Client: What is the target?

Consultant: It is a DUF3135 domain-containing protein from Comamonadaceae, and the sequence may cover just one domain. The site of interest is mostly helical, with charged and polar side chains interspersed with hydrophobic ones.

Client: The target sequence is: MSAAQYRAERAQRLLEDPLLQEARQTVIQALQSEVLSLPLGERERREAAVAMLKGAEQFFRVFELVMDGYKLERAELTNAAQIQARHHAIEERMRNG

The starting binder, an 80-residue minibinder, is: DERTYTVEVTRITDRTIEVVVRDEDGNVLRRRYGPAEPNFENLFLLIEDDYLVTIDVTVQPLGDGRYRVYIRITVVDLNQ

Modelled complex:
């Protein structure tokens, strides 16, 4: 197993971890609820909450970026049908559809 | 003002799904990886200059390798 593959597998296990995902959703949902509950005239408070949301998401983005490189390499080598599907334009799709 | 988002769900491995959110030009706005477990709920948050867009994706396996995807989108105009 290459070092890059090992890093990607570790990132995948973190993102699949139910407790980590629960923590992520708890923080994100709390901040989102604050943004959605603010009166329309509270622009400055809303912008602060949005900045906090961006910060929280950037932390998890680190792990997702590690997977992006691995996912692309695997898809090109493992499944020609999936590679072909990536060239179609905008589409919502079920897995193995 | 009308915006279009496309959500694509792809199985990457036996244990992992990928959910990609794109704009109308095909640019990837968000990509999230998560477990391919029953009744998995994912929340995607898109923050644009004028809008807070939340995309709540639930993936429910139906058996036999098929999945049902539920998508709920909430848009808040941050300038109002």
């Amino acid at each position: 197993m290459s070092a890059a593959q090992y890093r990607a597998e570790r990132a995948q296990r973190l993102l699949e971890d139910p407790l980590l995902q629960e923590a992520r959703q708890t923080v994100i949902q709390a901040l989102q609820s604050e943004v959605l509950s603010l009166p329309l005239g509270e622009r400055e408070r809303r912008e602060a909450a949005v900045a906090m949301l961006k910060g929280a998401e950037q932390f998890f983005r680190v792990f997702e970026l590690v997977m992006d490189g691995y996912k692309l390499e695997r898809a090109e080598l493992t499944n020609a049908a999936q590679i072909q599907a990536r060239h179609h334009a905008i589409e919502e799709r079920m897995r193995n559809g | 003002d009308e915006r279009t988002y496309t959500v694509e769900v792809t199985r990457i491995t036996d244990r992992t799904i990928e959910v990609v959110v794109r704009d109308e030009d095909g640019n990837v706005l968000r990509r999230r990886y998560g477990p391919a477990e029953p009744n998995f709920e994912n929340l995607f948050l898109l923050i644009e200059d004028d809008y807070l867009v939340t995309i709540d994706v639930t993936v429910q396996p139906l058996g036999d390798g098929r999945y049902r995807v539920y998508i709920r989108i909430t848009v808040v105009d941050l300038n109002q």

Consultant: The structures and binding effects we discuss all come from computation, with no measurement behind them. Each design is compared with the parent, meaning the best design so far. The starting binder has no reliably predicted placement on the target, so we cannot say what its residues touch.

Client: How does mutating binder arginine 11 to glutamate and leucine 45 to alanine, both in strands, change affinity for the target?

Consultant: It probably lowers it. The placement remains uncertain, so no contacts explain the decline. One mutation reverses a charge and the other removes hydrophobic bulk, and either could be responsible. Neither is kept.

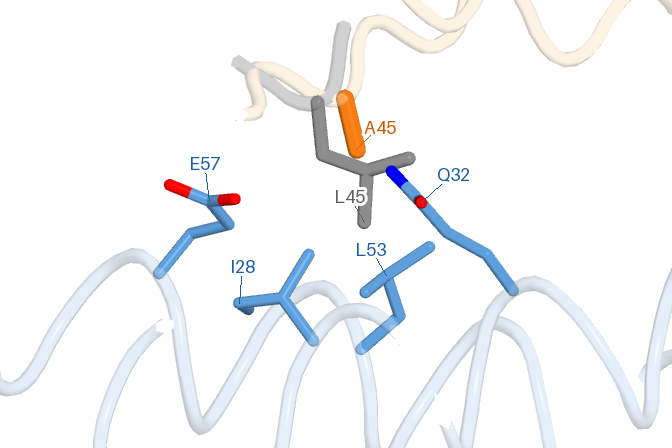
Leucine 45 to alanine near target Ile28, Gln32, Leu53 and Glu57, with the old side chain gray, the new one orange and target residues blue. Only one of the repeated predictions is pictured each time, with dashes for its possible hydrogen bonds; the text goes by what most predictions agree on, which may be fewer bonds.

Client: Say what arginine 11 to lysine, with isoleucine 17 to valine in the next strand, does to the interaction.

Consultant: Nothing notable; the predicted interaction holds. Neither new residue keeps a consistent contact with the target, and both mutations preserve the side chain's character. The parent stays.

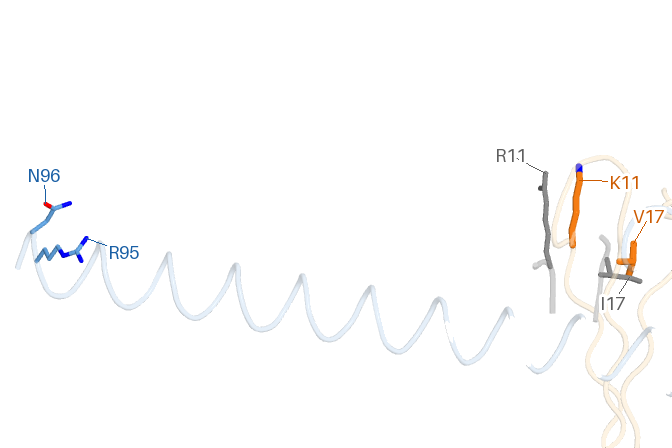
Arginine 11 to lysine and isoleucine 17 to valine, with target Arg95 and Asn96.

Client: Describe the change in predicted affinity from valine 7 to methionine and isoleucine 17 to serine, both in strands.

Consultant: Predicted affinity falls, and there is still no dependable placement to interpret. Both mutations remove branched side chains that suit strands, so the binder's own fold might suffer, but that is conjecture. Both are dropped.

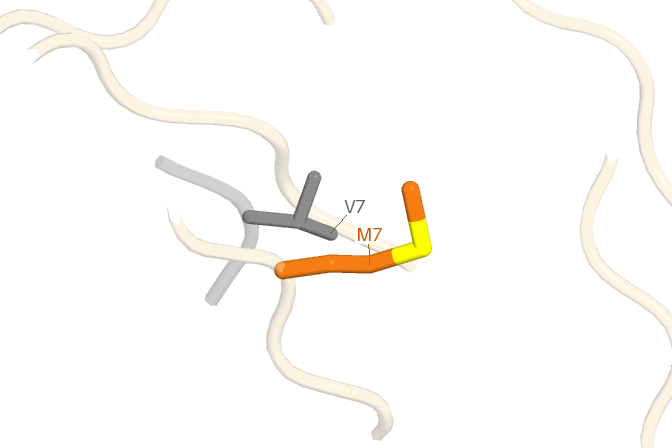
Valine 7 to methionine, with no target residue near enough to draw.

Client: Do threonine 13 to serine, in the first strand, and phenylalanine 40 to isoleucine, in a loop, tend to improve or spoil binding?

Consultant: They tend to improve it in the predictions, and this design becomes the parent. The binder now has a defined placement, with Ser13 hydrogen bonding to target Gln12, while Ile40 makes no lasting contact. A small hydroxyl suits a glutamine partner, but threonine has one too, and neither mutation can be credited alone.

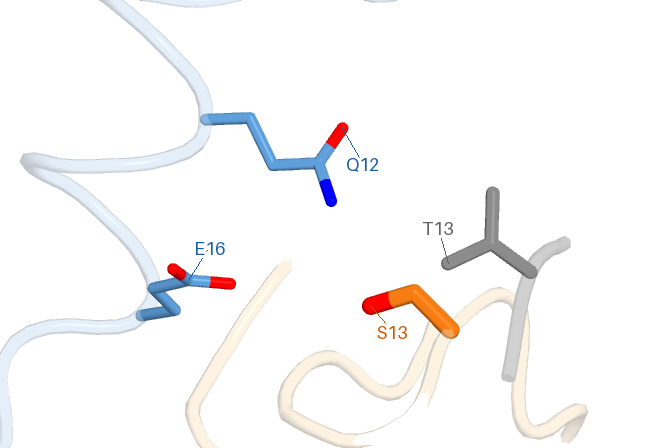
Threonine 13 to serine, with target Gln12 and Glu16.

Client: Binder Ile73, in the last strand, has no regular contact with the target. Is the isoleucine 73 to glutamine variant worse at binding than the parent?

Consultant: No, it is predicted to be about equivalent. Gln73 also stays out of the interface, which probably explains the indifference. We keep Ile73.

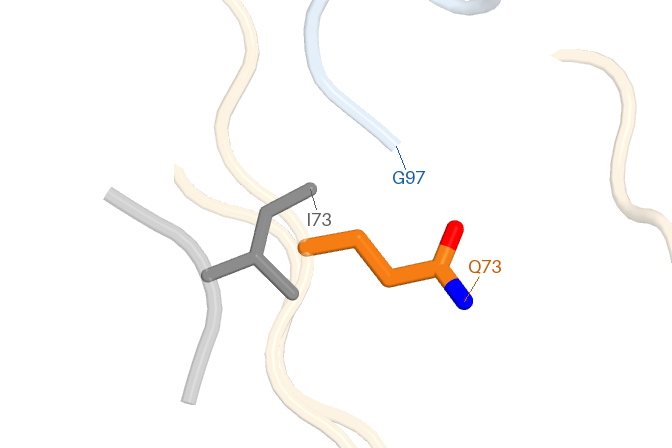
Isoleucine 73 to glutamine, with target Gly97.

Client: Binder Pro35, in the third strand, rests against target Glu16 and Gln21, and loop residue Glu41 grazes target Gln25. Would the binder bind better or worse after proline 35 to methionine and glutamate 41 to tryptophan?

Consultant: Much worse, apparently. The model can no longer place the binder with confidence. Proline's compact, rigid ring may fit where methionine cannot, or tryptophan may be too bulky. Both are discarded.

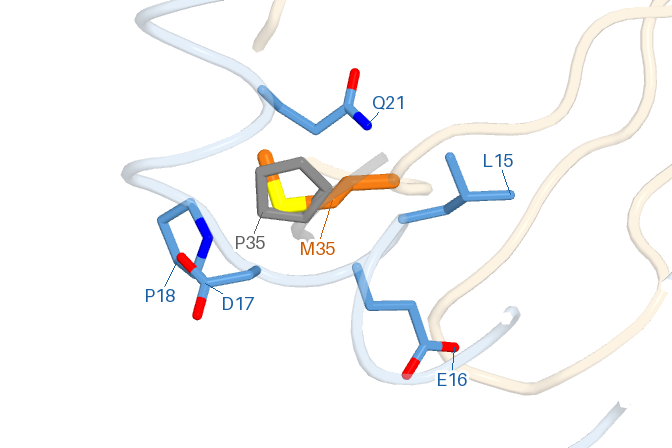
Proline 35 to methionine, with target Leu15, Glu16, Pro18 and Gln21.

Client: Binder Arg32, in the third strand, forms salt bridges with target Glu57 and Glu64 but sits near the like charge of target Arg24. Binder Glu41 still only grazes Gln25. How do arginine 32 to phenylalanine and glutamate 41 to isoleucine change affinity?

Consultant: They probably raise it, and both pass into the new parent. Phe32 lies against target Gln21 and Arg24, while Ile41 has no consistent contact. Binder Arg30 takes over the salt bridges to Glu57 and Glu64, along with the closeness to Arg24, and binder Thr54 loses its hydrogen bond to target Gln32. The gain may come from adding an aromatic surface while the acidic patch keeps a partner, though the two mutations are not separated.

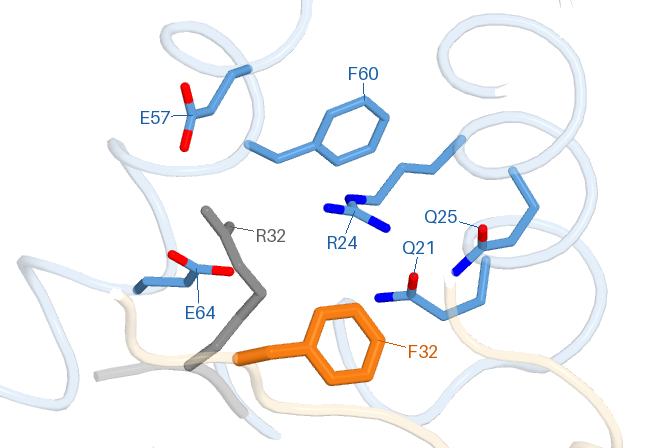
Arginine 32 to phenylalanine, with target Gln21, Arg24, Glu57 and Glu64.

Client: Binder Arg30, in the same strand, now pairs with those glutamates, close to target Arg24 and Arg61. Say what arginine 30 to histidine does to the interaction.

Consultant: It greatly loosens the predicted interaction. His30 only brushes Glu57, the binder shifts, and binder Asn42 loses a backbone hydrogen bond to target Arg24. Histidine is shorter and mostly uncharged, so it presumably cannot sustain the salt bridges. As a lone mutation, this is direct evidence for keeping Arg30.

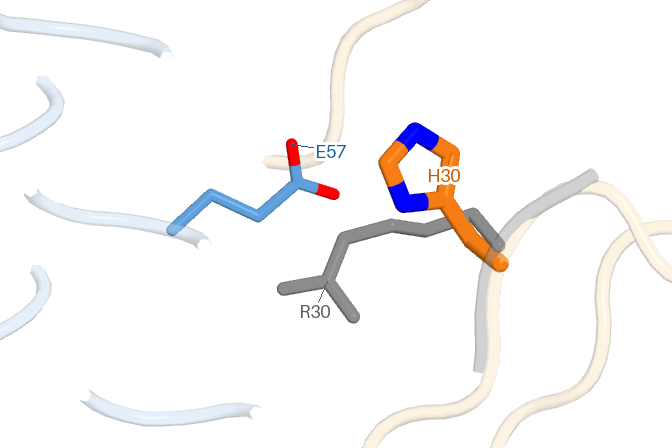
Arginine 30 to histidine near target Glu57, with the old binder overlaid on the new pose.

Client: Besides Arg30 at the glutamates, there is binder Phe44 in the fourth strand, nestled against target Ile28, Leu53 and Glu57. Describe the change in predicted affinity from arginine 30 to glutamate and phenylalanine 44 to leucine.

Consultant: Predicted affinity falls steeply, and the placement becomes unreliable. Glu30 would bring negative charge to an acidic patch, and leucine offers less hydrophobic surface than phenylalanine. Either could contribute, and the parent stands.

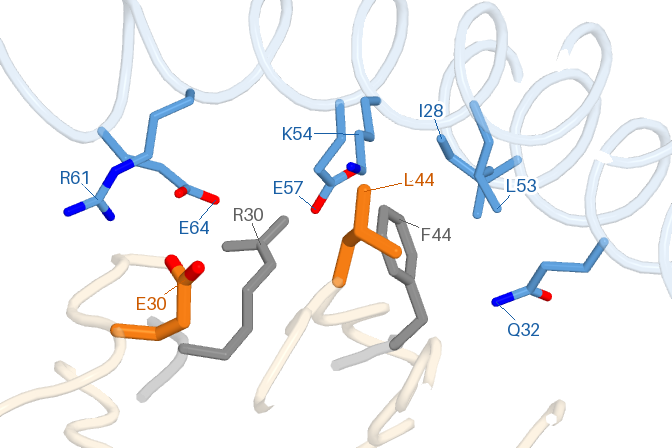
Arginine 30 to glutamate and phenylalanine 44 to leucine, with target Ile28, Leu53, Glu57, Arg61 and Glu64.

Client: At those same positions, do arginine 30 to leucine and phenylalanine 44 to tyrosine tend to improve or spoil binding?

Consultant: They tend to spoil it badly in the predictions, leaving no trustworthy placement, and are dropped. Histidine, glutamate and leucine all lack arginine's long, positive side chain, which suggests a common cause, although Tyr44 may share the blame here.

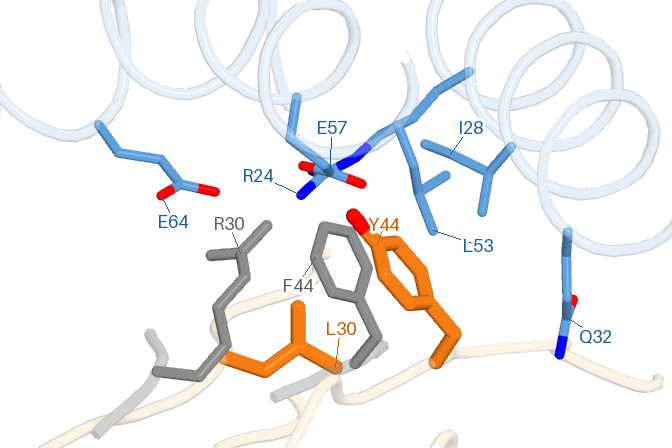
Arginine 30 to leucine and phenylalanine 44 to tyrosine, with target Arg24, Ile28, Leu53, Glu57 and Glu64.

Client: Binder Tyr33, in the third strand, lies against target Leu15, Glu64 and Met67. It hydrogen bonds to Asp68 and makes a backbone hydrogen bond with Gln21. Binder Pro35 touches target Glu16 and Gln21. Is the variant with tyrosine 33 to arginine and proline 35 to asparagine worse than the parent?

Consultant: Yes, it is predicted to be far worse, with no settled placement. Tyrosine offers both a ring for hydrophobic neighbors and a hydroxyl for the aspartate, which arginine may imitate poorly. Losing Pro35 could matter as well, so the cause is unresolved. Neither mutation is kept.

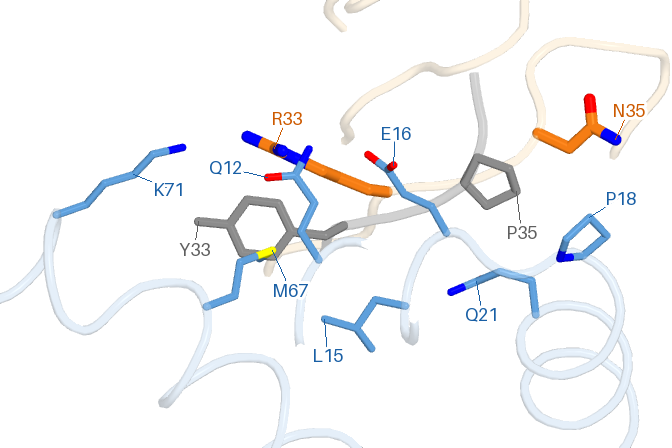
Tyrosine 33 to arginine and proline 35 to asparagine, with target Leu15, Glu16, Gln21 and Met67.

Client: Binder Ile40 lightly touches target Gln25, and Phe44 sits on target Ile28, Leu53 and Glu57. Would binding be better or worse after isoleucine 40 to alanine and phenylalanine 44 to tyrosine?

Consultant: Worse, according to the model, so the parent stays. Ala40 has no lasting contact, and Tyr44 merely skims target Gln32. The binder shifts and gains contacts elsewhere, including a backbone hydrogen bond between its Leu29 and target Arg61, but its Thr16 loses hydrogen bonds to target Gln12 and Glu16. The added hydroxyl may be unwelcome on the hydrophobic patch, though Ala40 could also contribute.

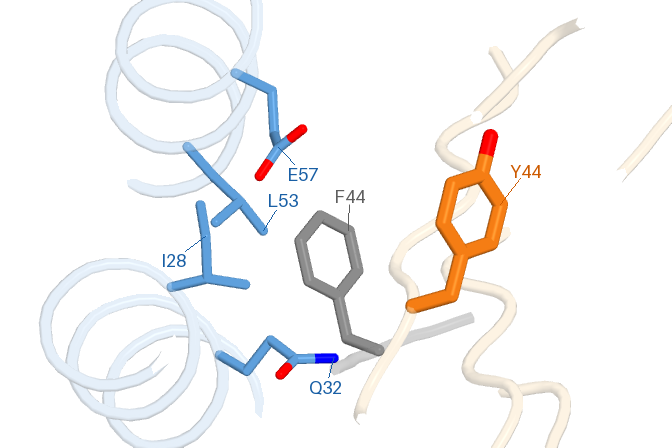
Phenylalanine 44 to tyrosine, with target Ile28, Gln32, Leu53 and Glu57.

Client: In the binder's loops, Arg15 brushes target Glu16 and Glu37 brushes target Pro18. How do arginine 15 to histidine and glutamate 37 to leucine change affinity?

Consultant: They probably lower it sharply, and the predicted placement loses its certainty. Such light contacts do not readily explain so large a drop, although Arg15 may supply useful attraction to Glu16. Both mutations are set aside.

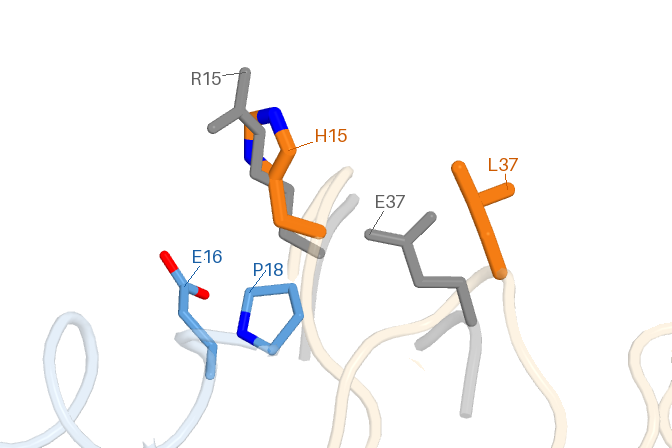
Arginine 15 to histidine and glutamate 37 to leucine near target Glu16 and Pro18, with the variant overlaid on the earlier pose.

Client: Binder Ile41, in its loop, has no consistent target contact. Say what isoleucine 41 to glutamine does to the interaction.

Consultant: It tightens the predicted interaction, giving a new parent. Gln41 hydrogen bonds to target Gln25, plausibly because an amide can both donate and accept, whereas isoleucine's side chain does neither. The binder also shifts: its Arg30 settles against target Arg61, and its Asn42 against target Gln21. Binder Arg31 trades a salt bridge with target Asp68 for simple contact, and Phe32 eases away from Gln21 and Arg24. The gain belongs to this mutation, but perhaps not solely to its hydrogen bond.

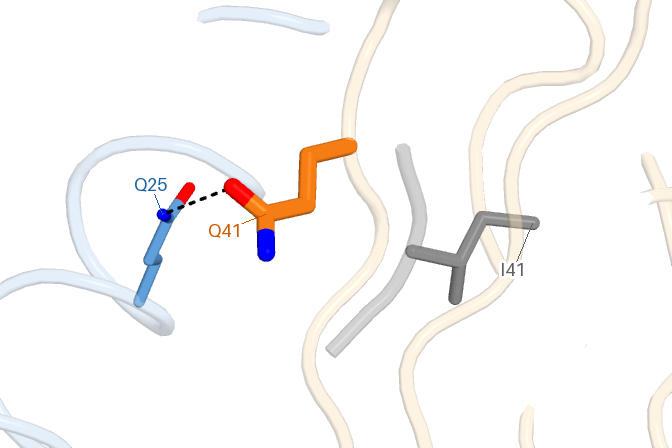
Isoleucine 41 to glutamine near target Gln25, with the old binder overlaid on the new pose.

Client: Binder Glu18, in the second strand, grazes target Lys71, and Ile47, in the fourth, leans on target Leu53 and Lys54. Describe the change in predicted affinity from glutamate 18 to methionine and isoleucine 47 to valine.

Consultant: Predicted affinity holds steady, and the parent is retained. Met18 makes no regular contact, while the shorter Val47 reaches Lys54 but not Leu53. Binder Arg31 is no longer near the like charge of target Lys71, so small losses and gains may cancel.

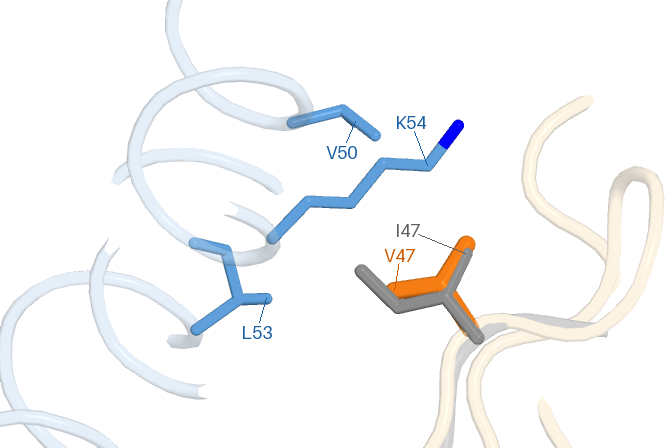
Isoleucine 47 to valine near target Val50, Leu53 and Lys54, with the old binder overlaid on the new pose.

Client: Binder Glu2, in a loop, makes no persistent contact with the target. Does glutamate 2 to arginine tend to improve or spoil binding?

Consultant: It tends to spoil it severely in the predictions, and the binder's position becomes uncertain. The contacts do not explain this, though the charge reversal might act indirectly. Glu2 stays.

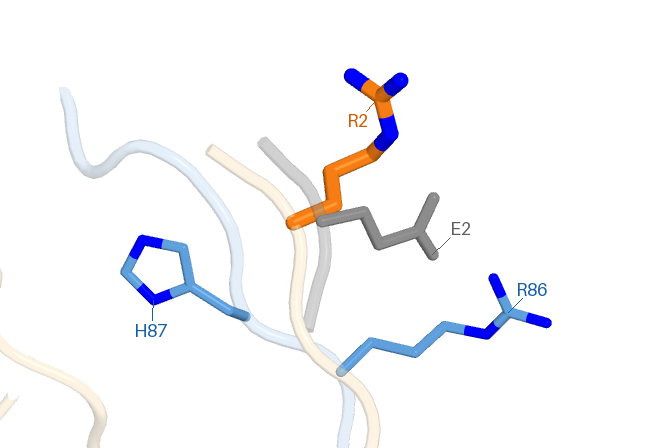
Glutamate 2 to arginine near target Arg86 and His87, with the variant overlaid on the earlier pose.

Client: Binder Phe32 now only skims target Arg24, Glu57 and Glu64, and Asp77, in the last strand, has no regular contact. Is the variant with phenylalanine 32 to alanine and aspartate 77 to asparagine worse than the parent?

Consultant: Yes, it is predicted to be far worse and is not kept. Ala32 just grazes Glu64, and Asn77 stays off the interface. The binder shifts, its Arg31 regaining the salt bridge to target Asp68 and its Ile40 meeting target Pro18, without making up the loss. Bulk at position 32 may help seat the strand, but the lost charge at 77 could also matter.

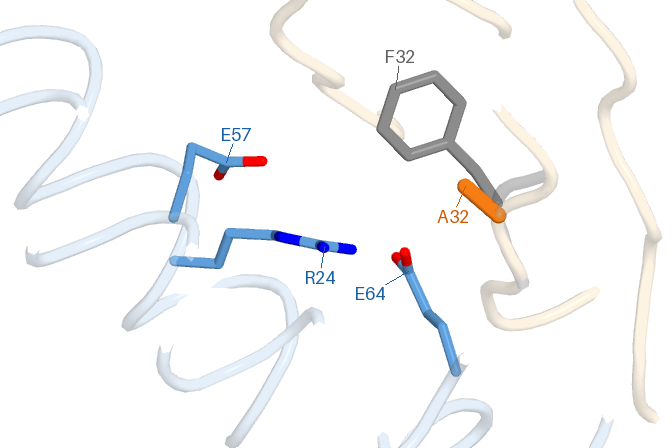
Phenylalanine 32 to alanine, with target Arg24, Glu57 and Glu64.

Client: Which design is best overall?

Consultant: The one carrying Ser13, Phe32, Ile40 and Gln41. It is predicted to bind far better than the start, with a confidently modelled interface. Its sequence is: DERTYTVEVTRISDRTIEVVVRDEDGNVLRRFYGPAEPNIQNLFLLIEDDYLVTIDVTVQPLGDGRYRVYIRITVVDLNQ

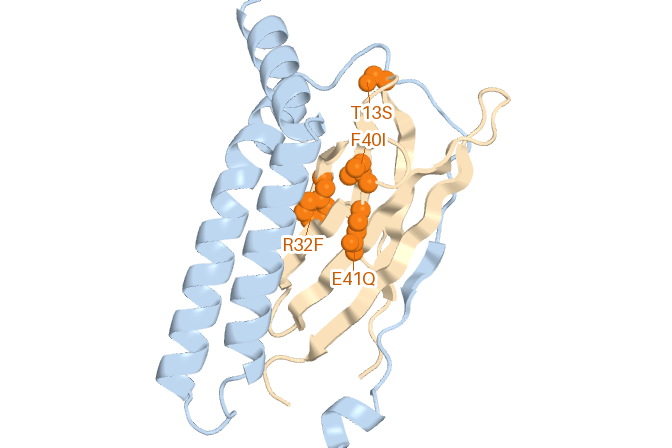
The final complex, with the target pale blue, the binder pale orange and side chains that differ from the start as orange spheres.

Client: So what does this target want from a binder?

Consultant: The predictions favor a long, positive side chain at binder position 30, facing target Glu57 and Glu64, and an amide at 41 for target Gln25. Those have the clearest support, since each is tested alone.

The modelled interface also uses small hydroxyl side chains: binder Ser13 for target Gln12, Thr16 for Gln12 and Glu16, and Thr54 for Gln32. Binder Tyr33 covers target Leu15 and Met67 while hydrogen bonding to Asp68, and Pro35 fits against Glu16 and Gln21. Hydrophobic binder residues Leu43, Leu45, Ile47 and Leu52 cover the patch around target Ile28 and Leu53, with Phe44 now against target Arg24.

The predictions argue against histidine, glutamate or leucine at binder position 30, and against arginine at 2, despite its lack of contacts. More tentatively, because the evidence comes from paired mutations, they favor keeping binder Arg15, Tyr33, Pro35 and Glu37, and avoiding replacements for the phenylalanines at 32 and 44.